User: The target is an antibiotic biosynthesis monooxygenase family protein from Gammaproteobacteria, possibly one domain of it: MSNVIEIVQFQTKKGVQSTDFIRAAEPIGSWVMAQPGFLYRSLSQDEQGVWRDVVYWNSMDDAKKASEAFMREHGQSDFMTMIETSSVEMNHSCVVQSQMAECN

The starting binder is an antibody Fv with a heavy and a light chain: VH: QVQLQQSGAELVRPGTSVKMSCKAAGYSFTNYQMGWIKQRPGHGLEWIGDIYPSYGSTNYNEKFKVKATLTADTSSVTAYMQLSSLTSEDSAIYYCTRYYELRIQYWGQGTLVTVSA VL: DIVMTQSPSSLAMSVGQKVTLSCKSSQSLYNYFFGMDFLAWYQQKPGQSPKMLVYFASKRASGVPDRFIGSGSGTDFTLTISSVQAEDLADYFCQQYYKSPETFGAGTKLELK

This is the structural model for those sequences.
Amino acid sequence: MSNVIEIVQFQTKKGVQSTDFIRAAEPIGSWVMAQPGFLYRSLSQDEQGVWRDVVYWNSMDDAKKASEAFMREHGQSDFMTMIETSSVEMNHSCVVQSQMAECN
Amino acid sequence: QVQLQQSGAELVRPGTSVKMSCKAAGYSFTNYQMGWIKQRPGHGLEWIGDIYPSYGSTNYNEKFKVKATLTADTSSVTAYMQLSSLTSEDSAIYYCTRYYELRIQYWGQGTLVTVSA
Amino acid sequence: DIVMTQSPSSLAMSVGQKVTLSCKSSQSLYNYFFGMDFLAWYQQKPGQSPKMLVYFASKRASGVPDRFIGSGSGTDFTLTISSVQAEDLADYFCQQYYKSPETFGAGTKLELK
Repeated sequence: MSNVIEIVQFQTKKGVQSTDFIRAAEPIGSWVMAQPGFLYRSLSQDEQGVWRDVVYWNSMDDAKKASEAFMREHGQSDFMTMIETSSVEMNHSCVVQSQMAECN
Repeated sequence: QVQLQQSGAELVRPGTSVKMSCKAAGYSFTNYQMGWIKQRPGHGLEWIGDIYPSYGSTNYNEKFKVKATLTADTSSVTAYMQLSSLTSEDSAIYYCTRYYELRIQYWGQGTLVTVSA
Repeated sequence: DIVMTQSPSSLAMSVGQKVTLSCKSSQSLYNYFFGMDFLAWYQQKPGQSPKMLVYFASKRASGVPDRFIGSGSGTDFTLTISSVQAEDLADYFCQQYYKSPETFGAGTKLELK
């Protein structure tokens, strides 16, 4: 079984401030850390305002189960309602190499 | 029981402003987006915008961005919409709506606005 | 903006007949991340506010009778009323909530004949 990267790219709704969205994302971060197979997550925004939510999962099955649980448990979350739905793109990649910096 | 109680009908002159209210009950006001919809005979239903009461963040249909101002008062559990520079095209029924899981789940009873010279 | 086109504009039916209402969007409402089409159907009786019947194209809202069946995907959607009741006489609207601004179809008026 290979580890899987889930990459979700999206924009927020026009009136949503980045600071409000980051605050809304905090409960999602806590939730995803508790999901079976969770390895690592980063949420970033580029200079064009596009968000990327990148999650490493132990397996594709874990990624799929977490996605189903997310919609069920967080479909009404501030995080979810601030996202412009039509902008959402997702893909998965199998991890073939990975390196991590040492903790200081 | 979710309830959205809107303010009464308004008869107003062109060029003035009107502010209508939507009082919420039966749920946690700050946990749900509140939207506003315009309905005119022959023009159907138009989305004006929504507001996120906990943050005060608003999203507007570009068509209404200058016309409408959305606010919320968490202490009175009430959402407001102000329409400015009224014309006869603003005569309509205006609904407040409460969202759930990205969709409109509840509608207020509507506020009729009549703009008359 | 996504244009929503409904047909027919009106329809006269007898109690007990099957009714099929059409709604087409100018672009796909399907999102593969959510696995859903962001399409809703509403009923509006004279003098009343709209009431949601169906969301995500095919899911019936709480308290809506089994005779209301949403189907379709992508750009083509239908609302079927399997056996029309007298209380079903109303205007029916489809709505996309996929892309801002949310937009509605012009509606179909269902009349008893």

Which site are we looking at?

Model: It centres on target G75 to M90, a stretch of loop, helix and strand, and includes target K13 to V16 and the helical D20, R23 and A24. Numbering runs sequentially along each chain, with no antibody scheme. All structures and binding effects here come from computation rather than measurement. The starting design, our first incumbent, has no reliably predicted position on the target.

User: Is the heavy Y52D mutant predicted to bind worse than the incumbent?

Model: Yes, it is worse. The swap replaces an aromatic ring in CDR-H2 with a short acid. Neither design is placed reliably, so contacts cannot explain the loss.

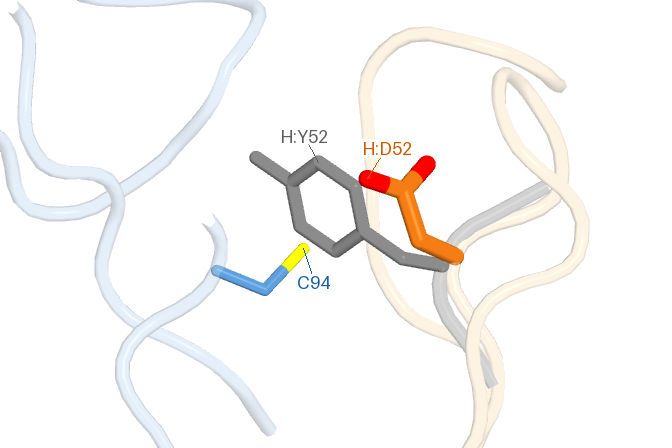
Heavy Y52D near target C94, with the old binder laid onto the new pose, the old side chain gray, the new one orange and the target residue blue. Throughout, dashed lines are the polar contacts of just the one model drawn; the text goes by what most predictions agree on, which may be fewer bonds.

User: If the binder carries light Y98S, does its predicted binding get stronger?

Model: No, it weakens instead. Serine keeps a hydroxyl at this CDR-L3 position but gives up the ring. How the binder sits remains uncertain.

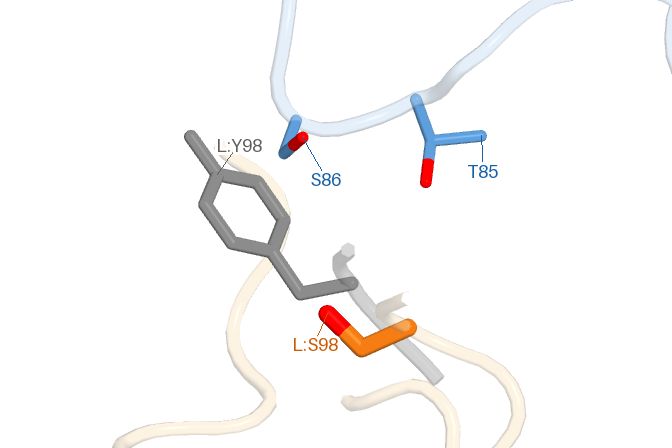
Light Y98S beside target T85 and S86.

User: Is the light Y98L mutant expected to bind more tightly than the incumbent?

Model: No, less tightly. Neither a small hydroxyl nor a branched hydrocarbon substitutes for tyrosine. That suggests the ring matters, though there are no dependable contacts to confirm it.

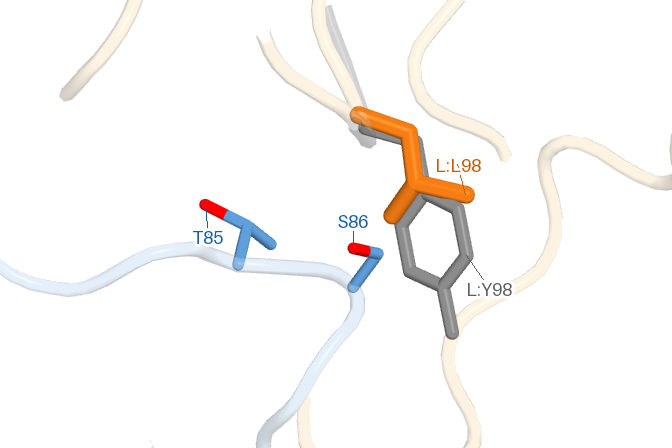
Light Y98L beside target T85 and S86.

User: True or false: heavy S54L outperforms the incumbent in modelled binding.

Model: False, it underperforms. A small polar residue in CDR-H2 becomes larger and greasier, but the pose is still unresolved and so is the cause. The starting design remains the incumbent.

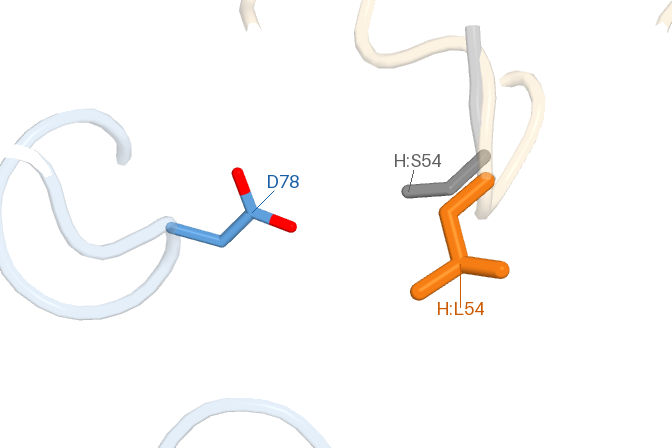
Heavy S54L near target D78.

User: Is the light F33W mutant a worse binder in the predictions?

Model: Yes, it is worse. Tryptophan enlarges an aromatic side chain in CDR-L1. Without a trustworthy pose, there is no telling whether bulk is the problem.

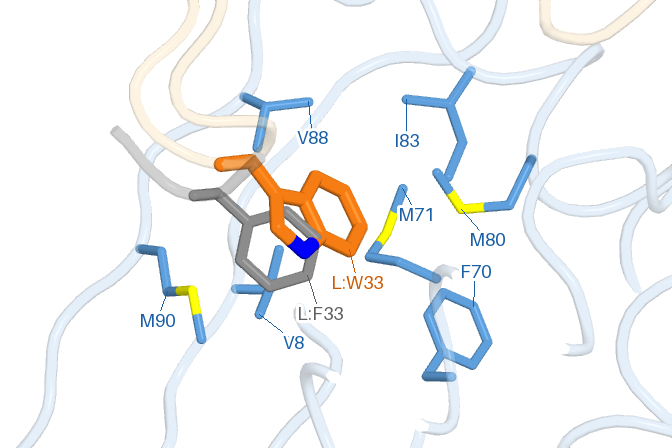
Light F33W among target V8, F70, M71, M80, I83, V88 and M90.

User: With heavy T58A, does computed binding get stronger?

Model: Yes, it gets stronger, and this mutant becomes the incumbent. The binder now takes a definite position, with heavy A58 in CDR-H2 just grazing target G15. So faint a contact does not explain the gain. Removing threonine's branched side chain may help the loop settle.

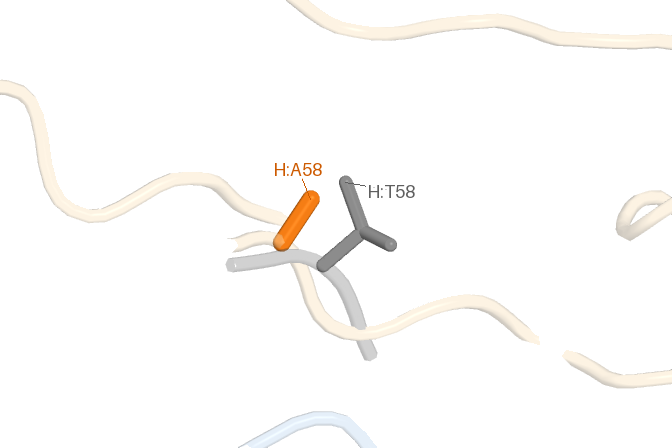
Heavy T58A, with no target residue close enough to draw.

User: Does the heavy R103F mutant bind more tightly in the model?

Model: No, far less tightly. Heavy R103 in CDR-H3 has no consistent contact with the target, yet with phenylalanine there the binder can no longer be placed reliably. Arginine may support the loop's shape or charge balance, since direct contacts offer no explanation.

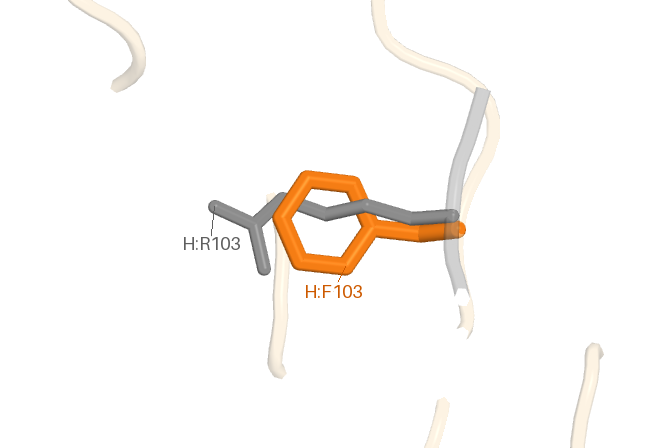
Heavy R103F, with no target residue within drawing distance.

User: True or false: light K99S beats the incumbent in predicted binding.

Model: False, it underperforms. The lysine in CDR-L3 rests against target S86, whereas serine hydrogen-bonds to it. Heavy N59 gains a hydrogen bond to the backbone of target V16, but the backbones of heavy N31 and E101 lose theirs to target Q76. The losses at that end of the site may outweigh the gains.

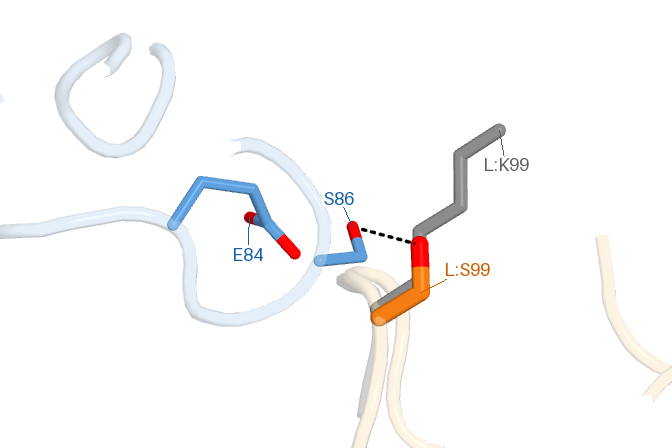
Light K99S beside target E84 and S86.

User: Is the light F34I mutant expected to be worse at binding?

Model: No, it is better, and the swap joins heavy T58A in the incumbent. Phenylalanine in CDR-L1 lies against target M80, T85 and V88. Isoleucine keeps only target V88, while neighbouring light F33 gains contact with target E89. The smaller side chain may let this version of the loop fit better along the target's strand.

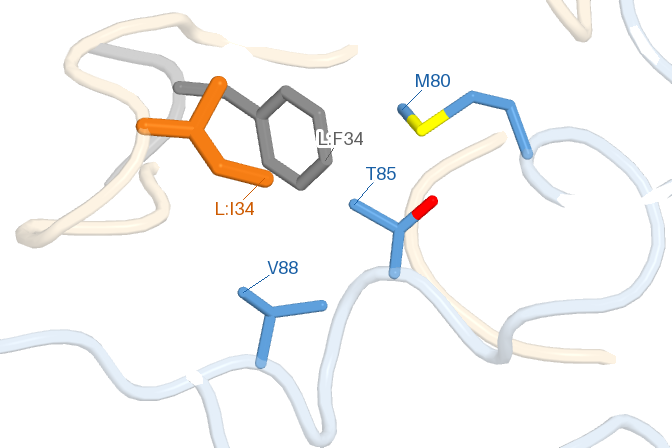
Light F34I with target M80, T85 and V88.

User: If this new incumbent carries heavy R103F, does modelled binding strengthen?

Model: No, it weakens sharply again. The arginine still has no lasting target contact, and the pose again becomes uncertain without it. The repeat supports an indirect, structural role.

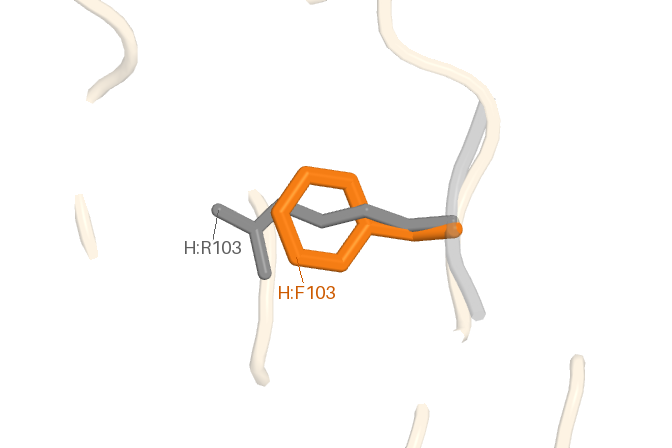
Heavy R103F laid onto the earlier design's pose, with no target residue near enough to draw.

User: Is a mutant combining heavy N31S, heavy Y32G and light S100T predicted to bind more tightly?

Model: No, less tightly. In CDR-H1, heavy N31 hydrogen-bonds through its backbone to target Q76, and heavy Y32 leans on that residue. Their replacements meet target D78 instead, serine with a light touch and glycine with a backbone hydrogen bond. Light T100 keeps serine's backbone and side-chain hydrogen bonds to target E84 and adds packing against target K13 and E84. Drawing CDR-H1 away from target Q76 is a plausible cost, but no swap is isolated.

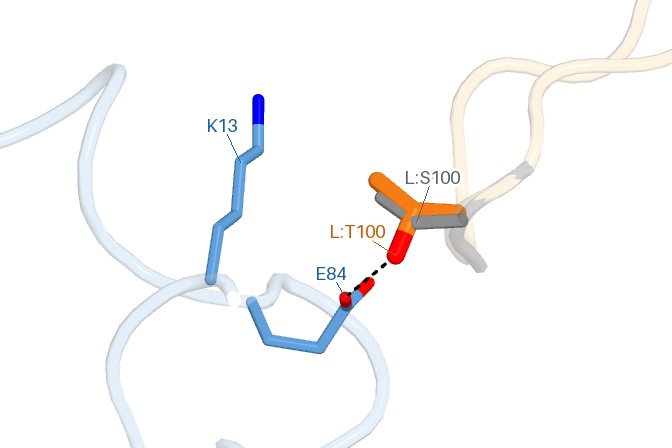
Light S100T with target K13 and E84.

User: True or false: heavy Y99F outperforms the incumbent in computed binding.

Model: False, it falls far short. This CDR-H3 tyrosine has no persistent target contact, and phenylalanine only brushes target Q76. Elsewhere, heavy Y52 gains contact with target D78, and salt bridges form from heavy E62 to target K14 and from light E102 to target K13. However, hydrogen bonds from heavy N31 to target Q76 and from heavy N59 to target G15 disappear, as does heavy L102's contact with target T81. The tyrosine hydroxyl may help hold the loops in place.

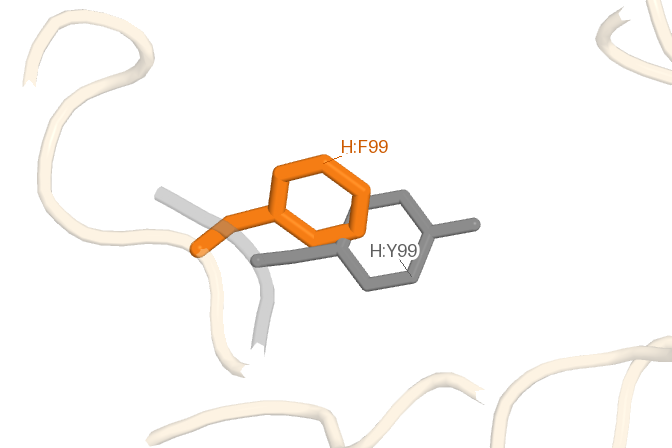
Heavy Y99F, with no target residue close enough to show.

User: Is the heavy Y52F mutant predicted to bind worse?

Model: Yes, far worse. The tyrosine lies against target T81 and M82 and hydrogen-bonds to the backbone of T81. Phenylalanine lacks only the hydroxyl, yet leaves no dependable pose. Together with the aspartate result, this suggests the position needs both ring and hydroxyl.

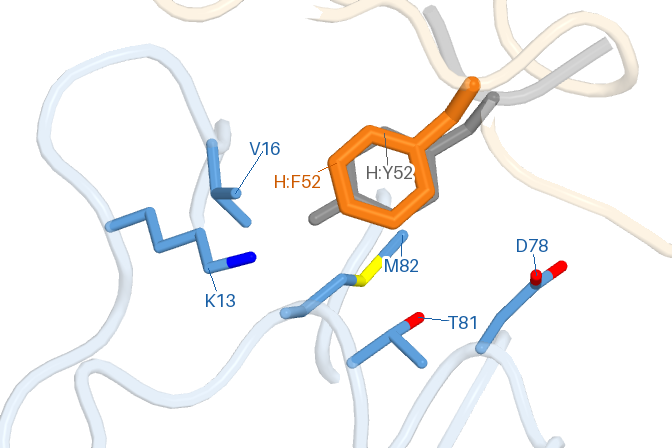
Heavy Y52F among target K13, V16, D78, T81 and M82.

User: If the binder carries light N31F, is binding expected to get stronger?

Model: No, it weakens greatly. Asparagine in CDR-L1 hydrogen-bonds to the backbone of target T85 and V88, while phenylalanine can only press against them. Light Y32 gains a hydrogen bond to the backbone of target M90, and light F33 loses contact with target E89. The exposed target backbone probably needs the polar partner that asparagine supplies.

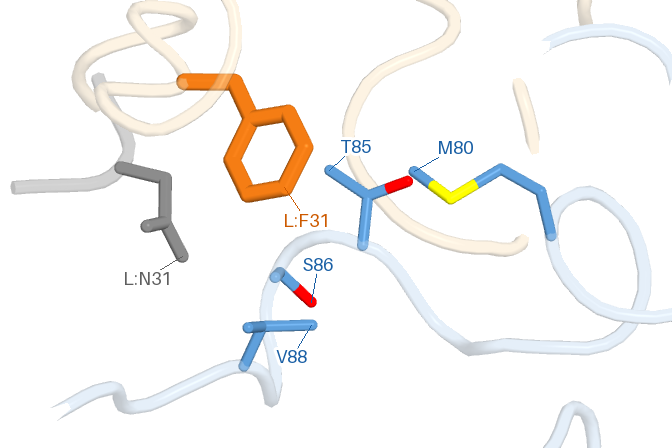
Light N31F with target M80, T85, S86 and V88.

User: Does the mutant with heavy E101D, light I34L and light Y98L bind more tightly in the predictions?

Model: No, far less tightly. In the incumbent, heavy E101 contacts target G75 and Q76, with a backbone hydrogen bond to the latter. Light I34 meets target V88, and light Y98 covers target T85 and S86, bonding backbone to backbone with S86. The mutant has no settled pose. Light Y98L also hurts alone in the starting design, but its share here is unknown.

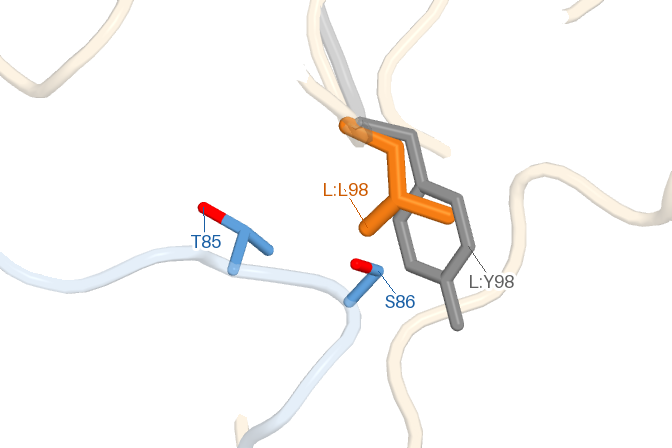
Light Y98L near target T85 and S86, with the mutant laid onto the earlier design's pose.

User: True or false: heavy S54R, light F33Y and light M36K together beat the incumbent in modelled binding.

Model: True, they outperform it, and all three enter the incumbent. Where heavy S54 scarcely reaches target D78, arginine forms a salt bridge. Light Y33 keeps phenylalanine's contacts with target E89 and M90, and light position 36 has no stable target contact before or after. The charge pairing, which the earlier leucine cannot offer, is a plausible contributor, but no swap can be credited alone.

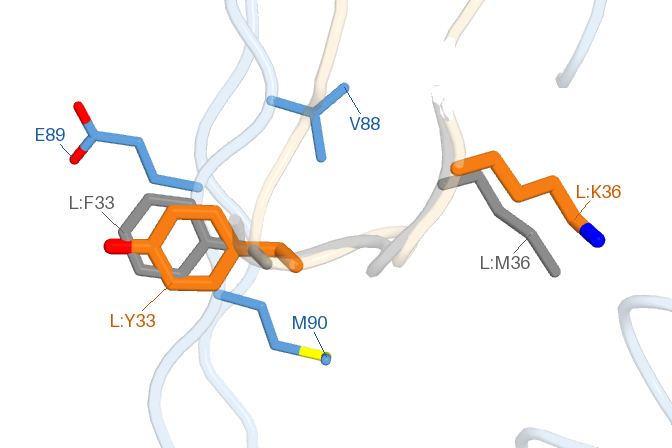
Light F33Y and M36K with target V88, E89 and M90.

User: Is the light I34F mutant, which restores the original residue, predicted to bind worse?

Model: No, it is about equivalent, and the incumbent keeps isoleucine. Phenylalanine reaches target M71, M80 and T85 as well as V88. Light Y33 gains target V8, M71 and V88 but loses E89. The broader contact brings no clear benefit, and isoleucine's earlier advantage seems to depend on the rest of the binder.

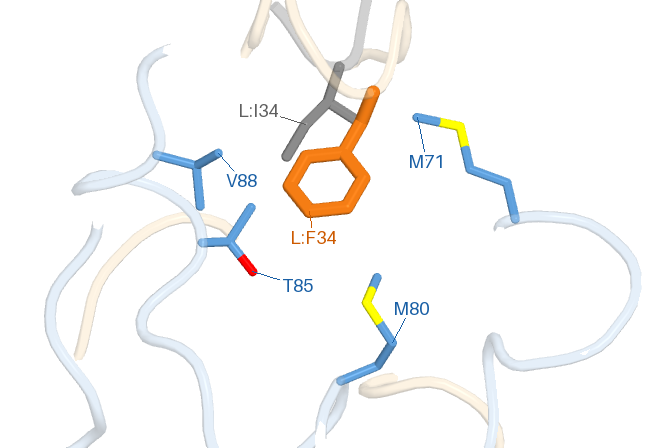
Light I34F with target M71, M80, T85 and V88.

User: With heavy Q33G, light N31F and light Y33F, does computed binding get stronger?

Model: No, it weakens a great deal. In the incumbent, heavy Q33 skims target K13 and T81, light N31 bonds to the backbone of target T85 and V88, and light Y33 rests on target E89 and M90. The mutant cannot be placed with confidence. Light N31F is a likely contributor, given its large cost alone, though the other swaps may matter too.

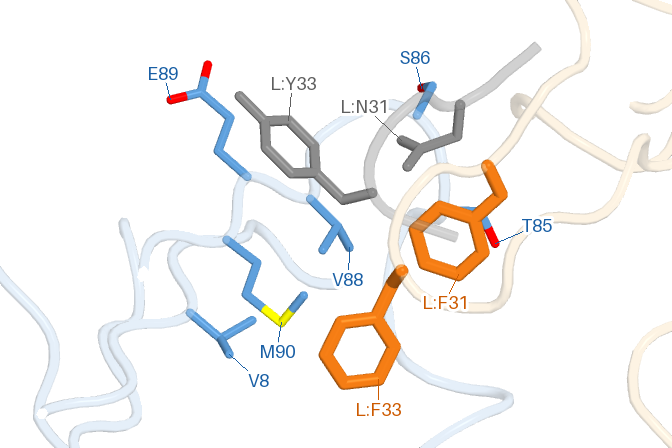
Light Y33F and N31F with target V8, T85, S86, V88, E89 and M90.

User: Which design is best overall?

Model: The incumbent carrying heavy S54R and T58A with light F33Y, F34I and M36K. It is predicted to bind far better than the start, with a confidently modelled interface. Its sequence is: VH: QVQLQQSGAELVRPGTSVKMSCKAAGYSFTNYQMGWIKQRPGHGLEWIGDIYPRYGSANYNEKFKVKATLTADTSSVTAYMQLSSLTSEDSAIYYCTRYYELRIQYWGQGTLVTVSA VL: DIVMTQSPSSLAMSVGQKVTLSCKSSQSLYNYYIGKDFLAWYQQKPGQSPKMLVYFASKRASGVPDRFIGSGSGTDFTLTISSVQAEDLADYFCQQYYKSPETFGAGTKLELK

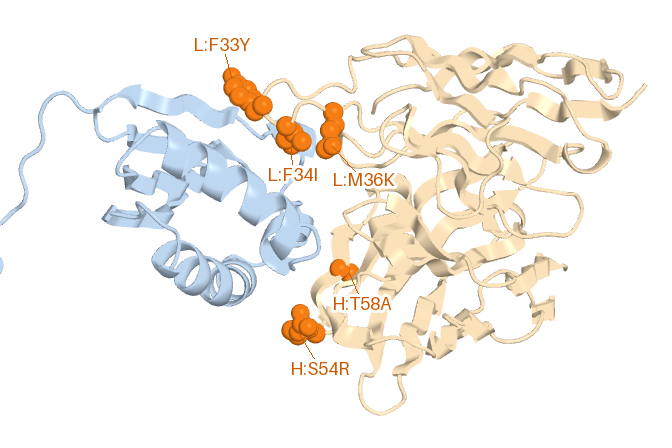
The whole final complex, with the target pale blue, the binder pale orange and side chains that differ from the start as orange spheres.

User: What does this target want from a binder?

Model: The predictions favor polar partners for its exposed backbone, surrounded by aromatic and aliphatic packing. On the heavy chain, that means tyrosine at 52 for target T81 and M82, and asparagine at 59 for target G15. Heavy Y55 covers target D20, R23, A24, D78 and M82, and heavy L102 meets target T81. Heavy N31, Y32, Y100 and E101 gather around target Q76. Alanine is favored over threonine at heavy 58, and arginine at heavy 54 complements target D78, though its separate effect is unknown.

On the light chain, they favor asparagine at 31 for the backbone of target T85 and V88, a single aromatic ring at 33 over target E89 and M90, and a hydrophobic residue at 34 against target V88. Light F38, Y98 and K99 cover target T85 and S86, while light S100 hydrogen-bonds to target E84.

The predictions disfavor replacing the hydrogen-bonding side chains at heavy 52 or light 31 with phenylalanine, removing the ring at light 98, and trading bonds to target Q76 for contacts elsewhere. They also favor leaving heavy Y99 and R103 alone, since both appear to support the interface without gripping the target themselves.